The target was a CAP domain-containing protein from Deinococcus.

Target sequence: MPFETEVLRLTNQARARGWNCETQQWGGPALPPLQRDSRLEVAALAQSAGMALYGFFDHRSAVDGSTPSERVEATGLRARASGENIAAGQETPEEVVQGWLHSPGHCHNIMGDYTRVGVSYVYRQDSPYLRYWTQVFATPAE

Starting nanobody, numbered sequentially along the chain: QVQLVESGGGLVQAEGSLRLSCLVSGDTGMAPALGWYRQAPGKQREFVARIFSGGRTDYADSVRGRFTISKDNSKKTLYLQMGSLQPEDTAVYYCRLDSESGYWGQGTQVTVSS

All the structures and binding outcomes described here were computed, and none was measured.

The first step was P32L, in the nanobody's CDR1, where the proline had rested against the target's F57, A88 and Y129. In silico, the mutation lowered affinity sharply, and the starting design remained the parent. The leucine variant could not be placed on the target with confidence, so it offered no contacts to read. My inference was that the compact ring both fitted among those residues and held the loop in shape, which a longer, more mobile side chain would struggle to do.

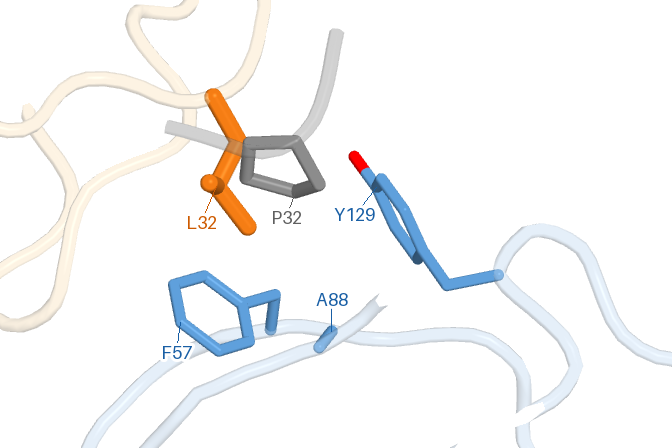
P32L beside the target's F57, A88 and Y129, with the old side chain in gray, the new one in orange and target residues in blue. Only one of the repeated predictions is pictured each time, with dashes for its possible hydrogen bonds; the text goes by what most predictions agree on, which may be fewer bonds.

The second step combined M30F in CDR1 with D98E in CDR3. The methionine had lain on the target's helical residues G99, W100 and H106, and the aspartate had made a hydrogen bond to the target's Y129. With both applied, predicted binding was reduced, and neither was kept. The phenylalanine still covered the target's G99 and W100, and it reached A87, Q90 and V96 while leaving H106. The glutamate kept the bond to Y129 and also leaned on that residue. A rigid ring may have suited the patch less well than a pliable methionine, but the contacts showed no obvious defect, and the cost could not be assigned to either mutation.

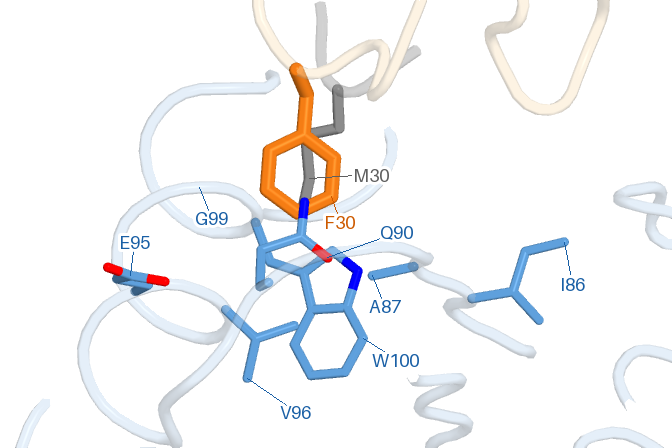
M30F with the target's I86, A87, Q90, E95, V96, G99 and W100.

Next came A33G in CDR1 together with R50G in CDR2. The alanine had only grazed the target's Y129, and the arginine had brushed P128 and Y129. The way I saw it, the pair was a predicted gain for binding, and the double mutant became the parent. G33 still grazed Y129, while G50 had no lasting contact with the target. Elsewhere, the nanobody's E100 gained a hydrogen bond to the target's H59, and its F52 came off the target's P128. Removing side chains that contributed little may have let the loops settle differently around Y129, though I could not say which glycine mattered.

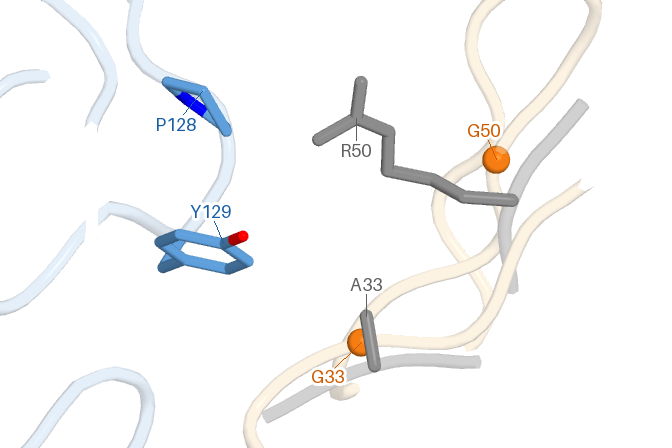
R50G and A33G near the target's P128 and Y129.

The fourth step paired G33R with S99H in CDR3. The nanobody's G33 had been at the edge of the target's Y129, and its S99 had just reached the target's F57. Given these two mutations, the model expected greatly diminished binding, so the parent stood. No reliable pose emerged. Both changes put a large side chain where a small one had sat beside an aromatic ring of the target, which made crowding a plausible cause at either site.

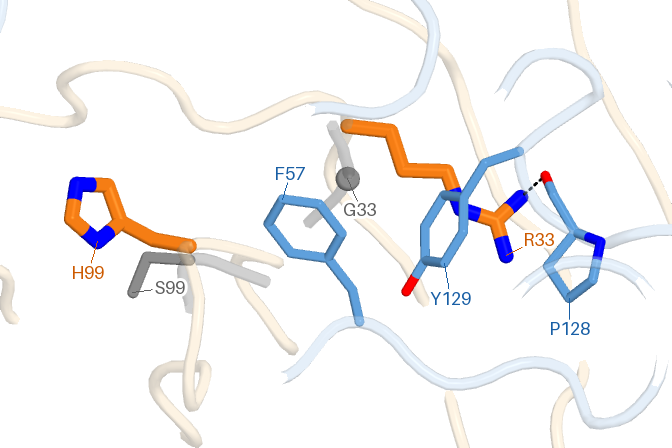
G33R and S99H with the target's F57, P128 and Y129.

The fifth step was S53G in CDR2, where the serine had made only glancing contact with the target's G89. Per the model, this probably boosted affinity, and it was carried forward, giving a parent with A33G, R50G and S53G. The new glycine made no persistent contact with the target, so the contacts did not explain the gain. Glycine can adopt backbone angles that are costly for other residues, and it may have eased the turn between the nanobody's F52 and R56, both of which touched the target.

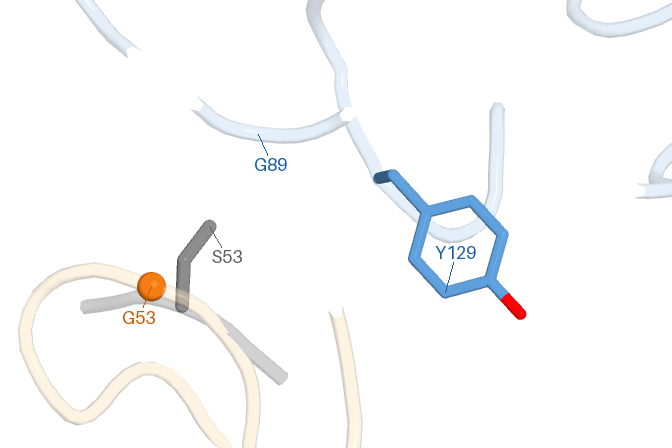
S53G near the target's G89 and Y129.

The sixth step was M30I. In this parent, the methionine lay against the target's G99 and W100. Judged against the parent, the predicted effect on binding was a reduction, and the methionine stayed. The isoleucine touched the target's A87, G99 and H106 but no longer W100. A glycine in a helix leaves a shallow hollow, and a long, unbranched side chain can lie across it and onto a neighboring tryptophan. Isoleucine is just as hydrophobic, but it is shorter and branches near the backbone, so I suspected the problem was shape.

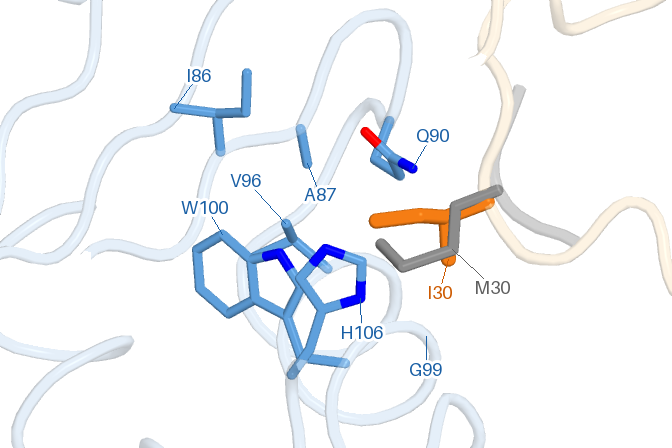
M30I among the target's I86, A87, Q90, V96, G99, W100 and H106.

The seventh step joined F52D in CDR2 to E100Y in CDR3. The phenylalanine had been packed against the target's Y129. The glutamate had lain along the target's F57 and I86 and made hydrogen bonds to H59 and H106. In silico, the combination lowered affinity severely, and it was dropped. The model found no convincing arrangement for the complex. One mutation replaced an aromatic partner of Y129 with a short, charged group, and the other put a bulky ring where a carboxylate had bridged two histidines. Either could have been enough.

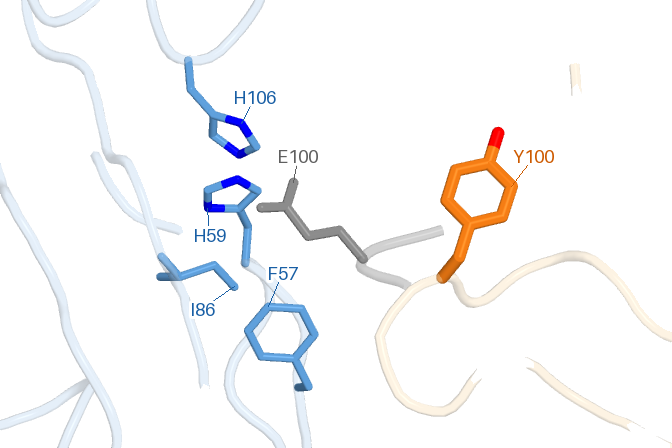
E100Y, laid onto the parent's pose, with the target's F57, H59, I86 and H106.

The eighth step, E100W, changed only that glutamate, which had been bonded to the target's two histidines and flanked by F57 and I86. With tryptophan there, predicted binding was heavily reduced, and the parent was retained. This variant also lacked a trustworthy pose. Tryptophan might have seemed a good match for F57 and I86, but the site probably had no room for an indole. That reading would also fit the tyrosine in the previous step.

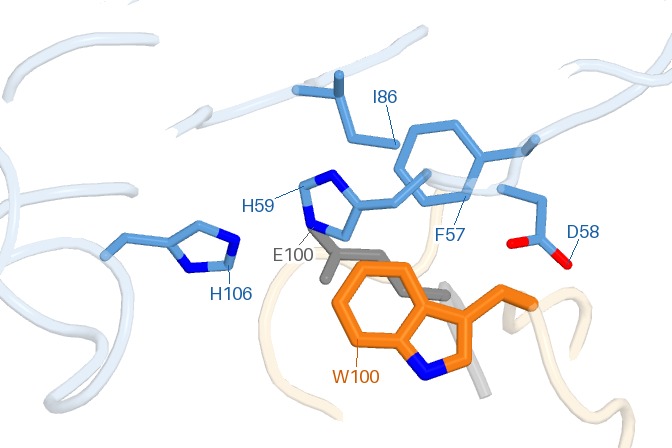
E100W with the target's F57, D58, H59, I86 and H106.

The ninth step combined M30I with G33A. The nanobody's M30 had covered the target's G99 and W100, and its G33 had skimmed the target's Y129. As I read the prediction, this was a large loss for binding, and both mutations were discarded. The complex could not be modelled with confidence. M30I alone had cost less on the same parent and had still yielded a pose, so the restored alanine appeared to add to the damage. At least alongside I30, even a methyl group at position 33 seemed unwelcome, although the starting design had accommodated one.

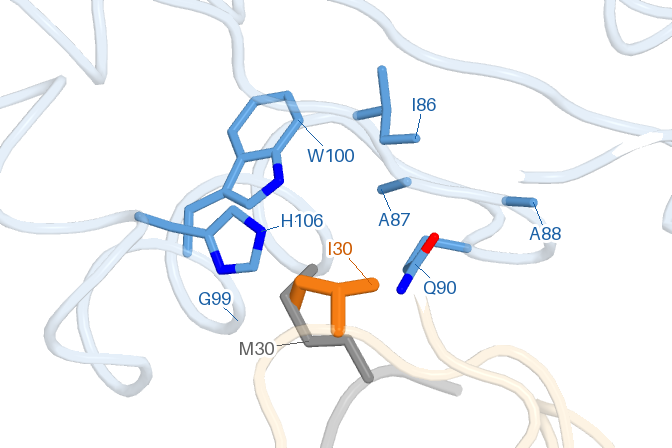
M30I with the target's I86, A87, A88, Q90, G99, W100 and H106.

The tenth step was S99D, at the CDR3 serine that had lightly touched the target's F57. Given the aspartate, the model expected much diminished binding, and the serine was kept. D99 touched F57 just as lightly, and the neighboring E100 of the nanobody gained some packing against the target's H59, so the contacts did not account for the drop. The mutation did create a run of three acidic residues, from 98 to 100, beside a hydrophobic ring. The position may have had little tolerance for either added charge or added size.

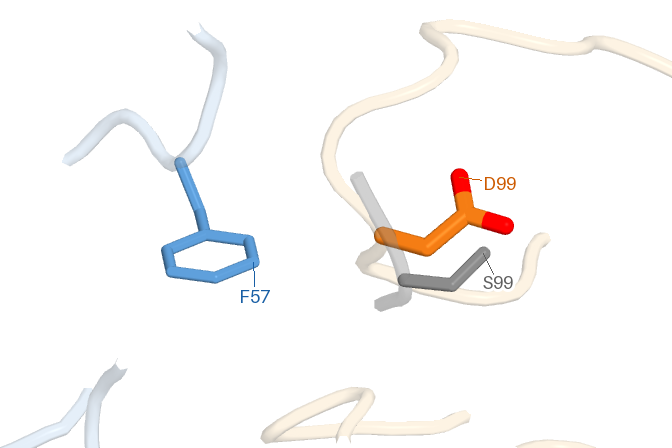
S99D beside the target's F57.

The eleventh step changed two adjacent CDR3 residues with D98L and S99I. In the parent, the aspartate both hydrogen-bonded to the target's Y129 and packed against it, while the serine sat at the fringe of the target's F57. Per the model, the pair probably lowered affinity a great deal, and it went no further. There was no dependable pose to inspect. Leucine could not accept a hydrogen bond from the tyrosine, and isoleucine added branched bulk in place of a small serine. Making the loop more hydrophobic evidently did not compensate, even next to two aromatic residues.

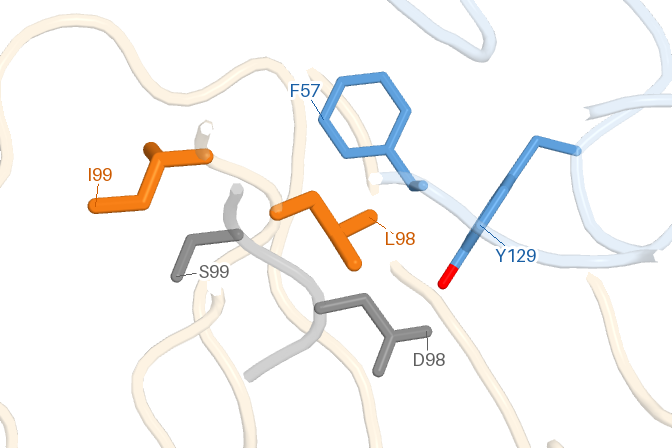
D98L and S99I with the target's F57 and Y129.

The twelfth step coupled P32E with D98L. The proline had nestled among the target's F57, A88 and Y129, and the aspartate had been bonded to that same tyrosine. Relative to the parent, the computed effect on binding was a steep reduction, so neither mutation was adopted. Again the nanobody had no well-defined placement. The pair put a charge into a largely nonpolar site while taking a polar partner away from Y129. Their shares could not be separated, but the result agreed with P32L in suggesting that the proline was hard to replace.

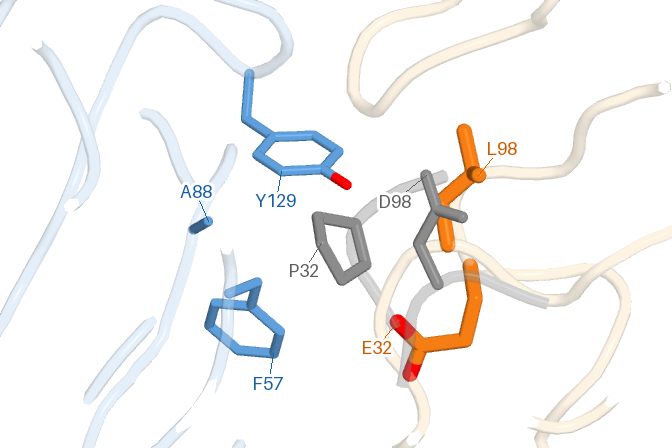
P32E and D98L, laid onto the parent's pose, with the target's F57, A88 and Y129.

The thirteenth step was E100T, at the glutamate that had rested on the target's F57 and I86 and bonded to H59 and H106. In silico, it left affinity about where it had been, and the parent was not replaced. The threonine kept the packing on F57 and I86 and added the target's D58, but it made neither histidine bond. Those bonds therefore looked dispensable, or at least exchangeable for a little more packing. Set beside the tyrosine and tryptophan variants, this suggested that fitting against F57 and I86 mattered more than carrying a negative charge.

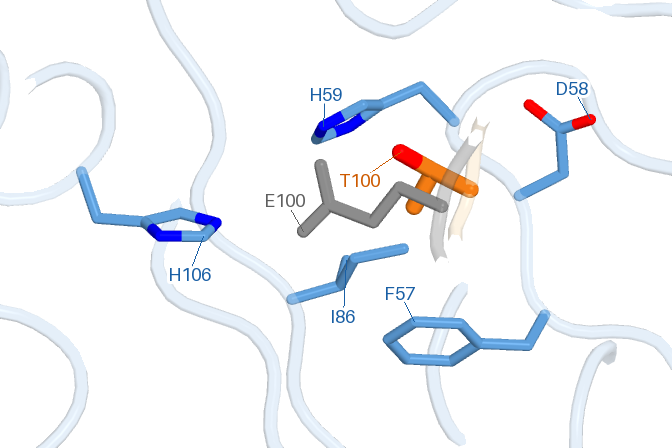
E100T with the target's F57, D58, H59, I86 and H106.

The fourteenth step brought together F52I and D98F. Both original residues had engaged the target's Y129, the phenylalanine by packing and the aspartate by packing and a hydrogen bond. With the two applied, modelled binding was greatly reduced, and the parent held. No credible pose was found. The tyrosine had been offered a smaller aliphatic neighbor from CDR2 and a large ring with no hydrogen-bond acceptor from CDR3. I took it that Y129 needed a particular arrangement of partners, although this pair could not show which one was more important.

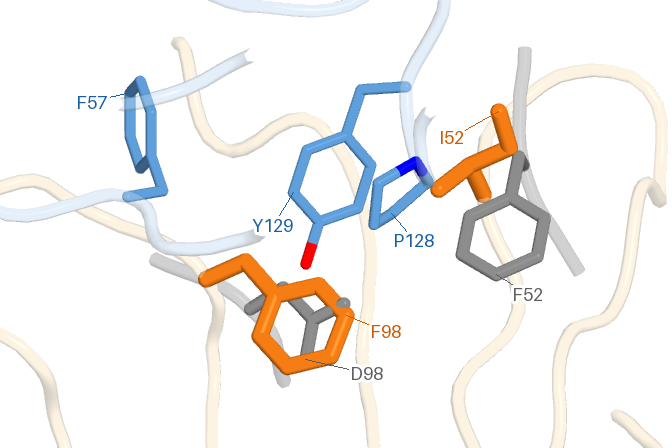
D98F and F52I with the target's F57, P128 and Y129.

The fifteenth step was S101N, at a CDR3 serine that had no consistent contact with the target. To my eye, the prediction made this a non-event for binding, and the parent kept its serine. The asparagine stayed clear of the target too. An exchange of small polar residues outside the interface presumably had little to gain or disturb.

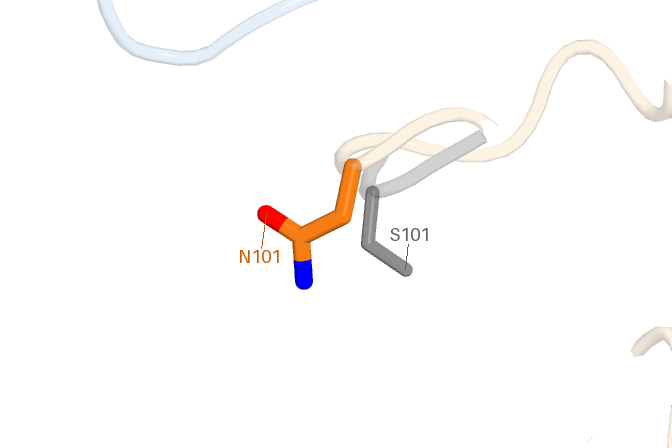
S101N, with no target residue close enough to be drawn.

The sixteenth step was R56K in CDR2. The arginine had made a hydrogen bond to the backbone of the target's P128 and had lain against L130. Given the lysine, the model expected markedly diminished binding, and the arginine stayed. K56 bonded to the backbone of the target's S127 instead and lost the contact with L130. Since the charge was unchanged, geometry was the likelier explanation. Arginine's longer reach and flat guanidinium group could serve a backbone carbonyl and a hydrophobic neighbor at once, which the lysine apparently could not.

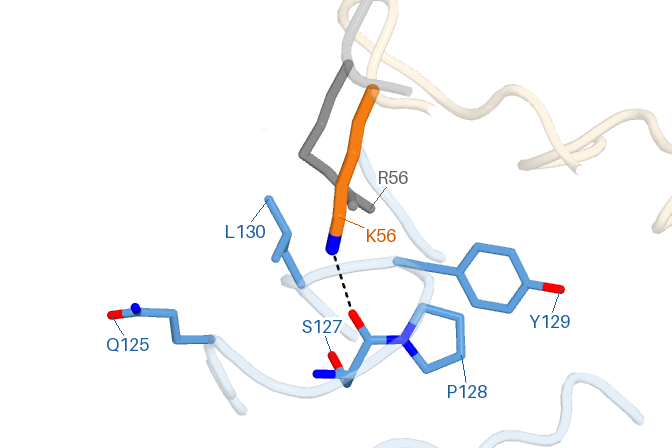
R56K with the target's Q125, S127, P128, Y129 and L130.

The seventeenth step was S99Y, again at the nanobody serine that had scarcely met the target's F57. Per the model, it probably lowered affinity substantially, and it was not taken up. The variant gave no reliable pose, so there was no evidence of the two rings stacking. Histidine, aspartate, isoleucine and tyrosine had now all fared badly here, with aspartate and tyrosine each tested alone. I inferred that the serine was useful for being small and neutral, or for supporting the loop between the nanobody's D98 and E100.

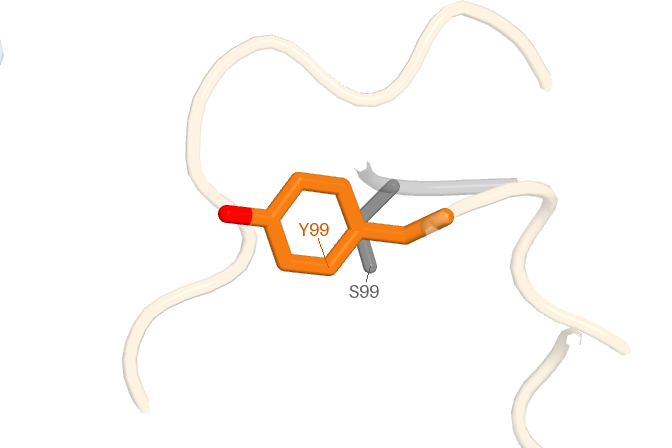
S99Y, with no target residue close enough to be drawn.

The best design overall was the parent established in the fifth step, carrying A33G, R50G and S53G. It was predicted to bind far better than the starting nanobody, and its interface was modelled with confidence.

Final sequence: QVQLVESGGGLVQAEGSLRLSCLVSGDTGMAPGLGWYRQAPGKQREFVAGIFGGGRTDYADSVRGRFTISKDNSKKTLYLQMGSLQPEDTAVYYCRLDSESGYWGQGTQVTVSS

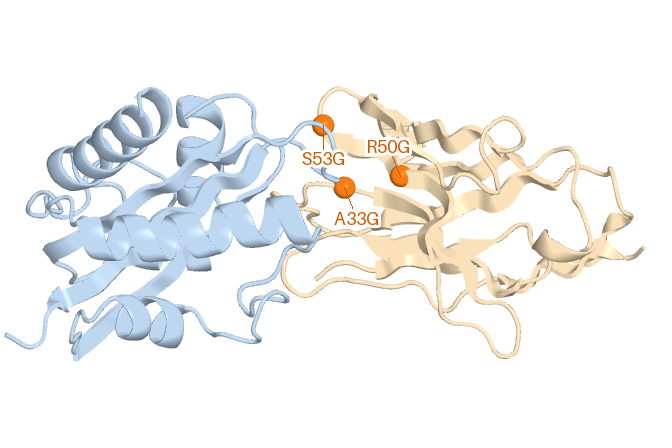
The whole final complex, with the target in pale blue, the nanobody in pale orange and the positions that differ from the start as orange spheres.

Taken together, the predictions favored a binder that surrounded the target's Y129 with a compact proline at 32, an aromatic ring at 52 and a short hydrogen-bond acceptor at 98, although the last two were only ever changed alongside other mutations. The proline also covered the target's F57 and A88. The target's P128 backbone and L130 were best served by arginine at 56, and its helical G99 and W100 by a flexible methionine at 30. Against the target's F57 and I86, position 100 of the binder needed a side chain of modest bulk, either glutamate, which also bonded to H59 and H106, or threonine.

Around those contacts, the predictions favored small residues, with glycine at 33 and 50 as a pair, glycine at 53 and serine at 99, while 101 accepted either serine or asparagine. They argued against large aromatics at 100, bulk or negative charge at 99, replacing the proline at 32, and even the conservative-looking exchanges to isoleucine at 30 and lysine at 56. Every predicted gain in this run came from trimming side chains at the margins while leaving the main contact residues in place.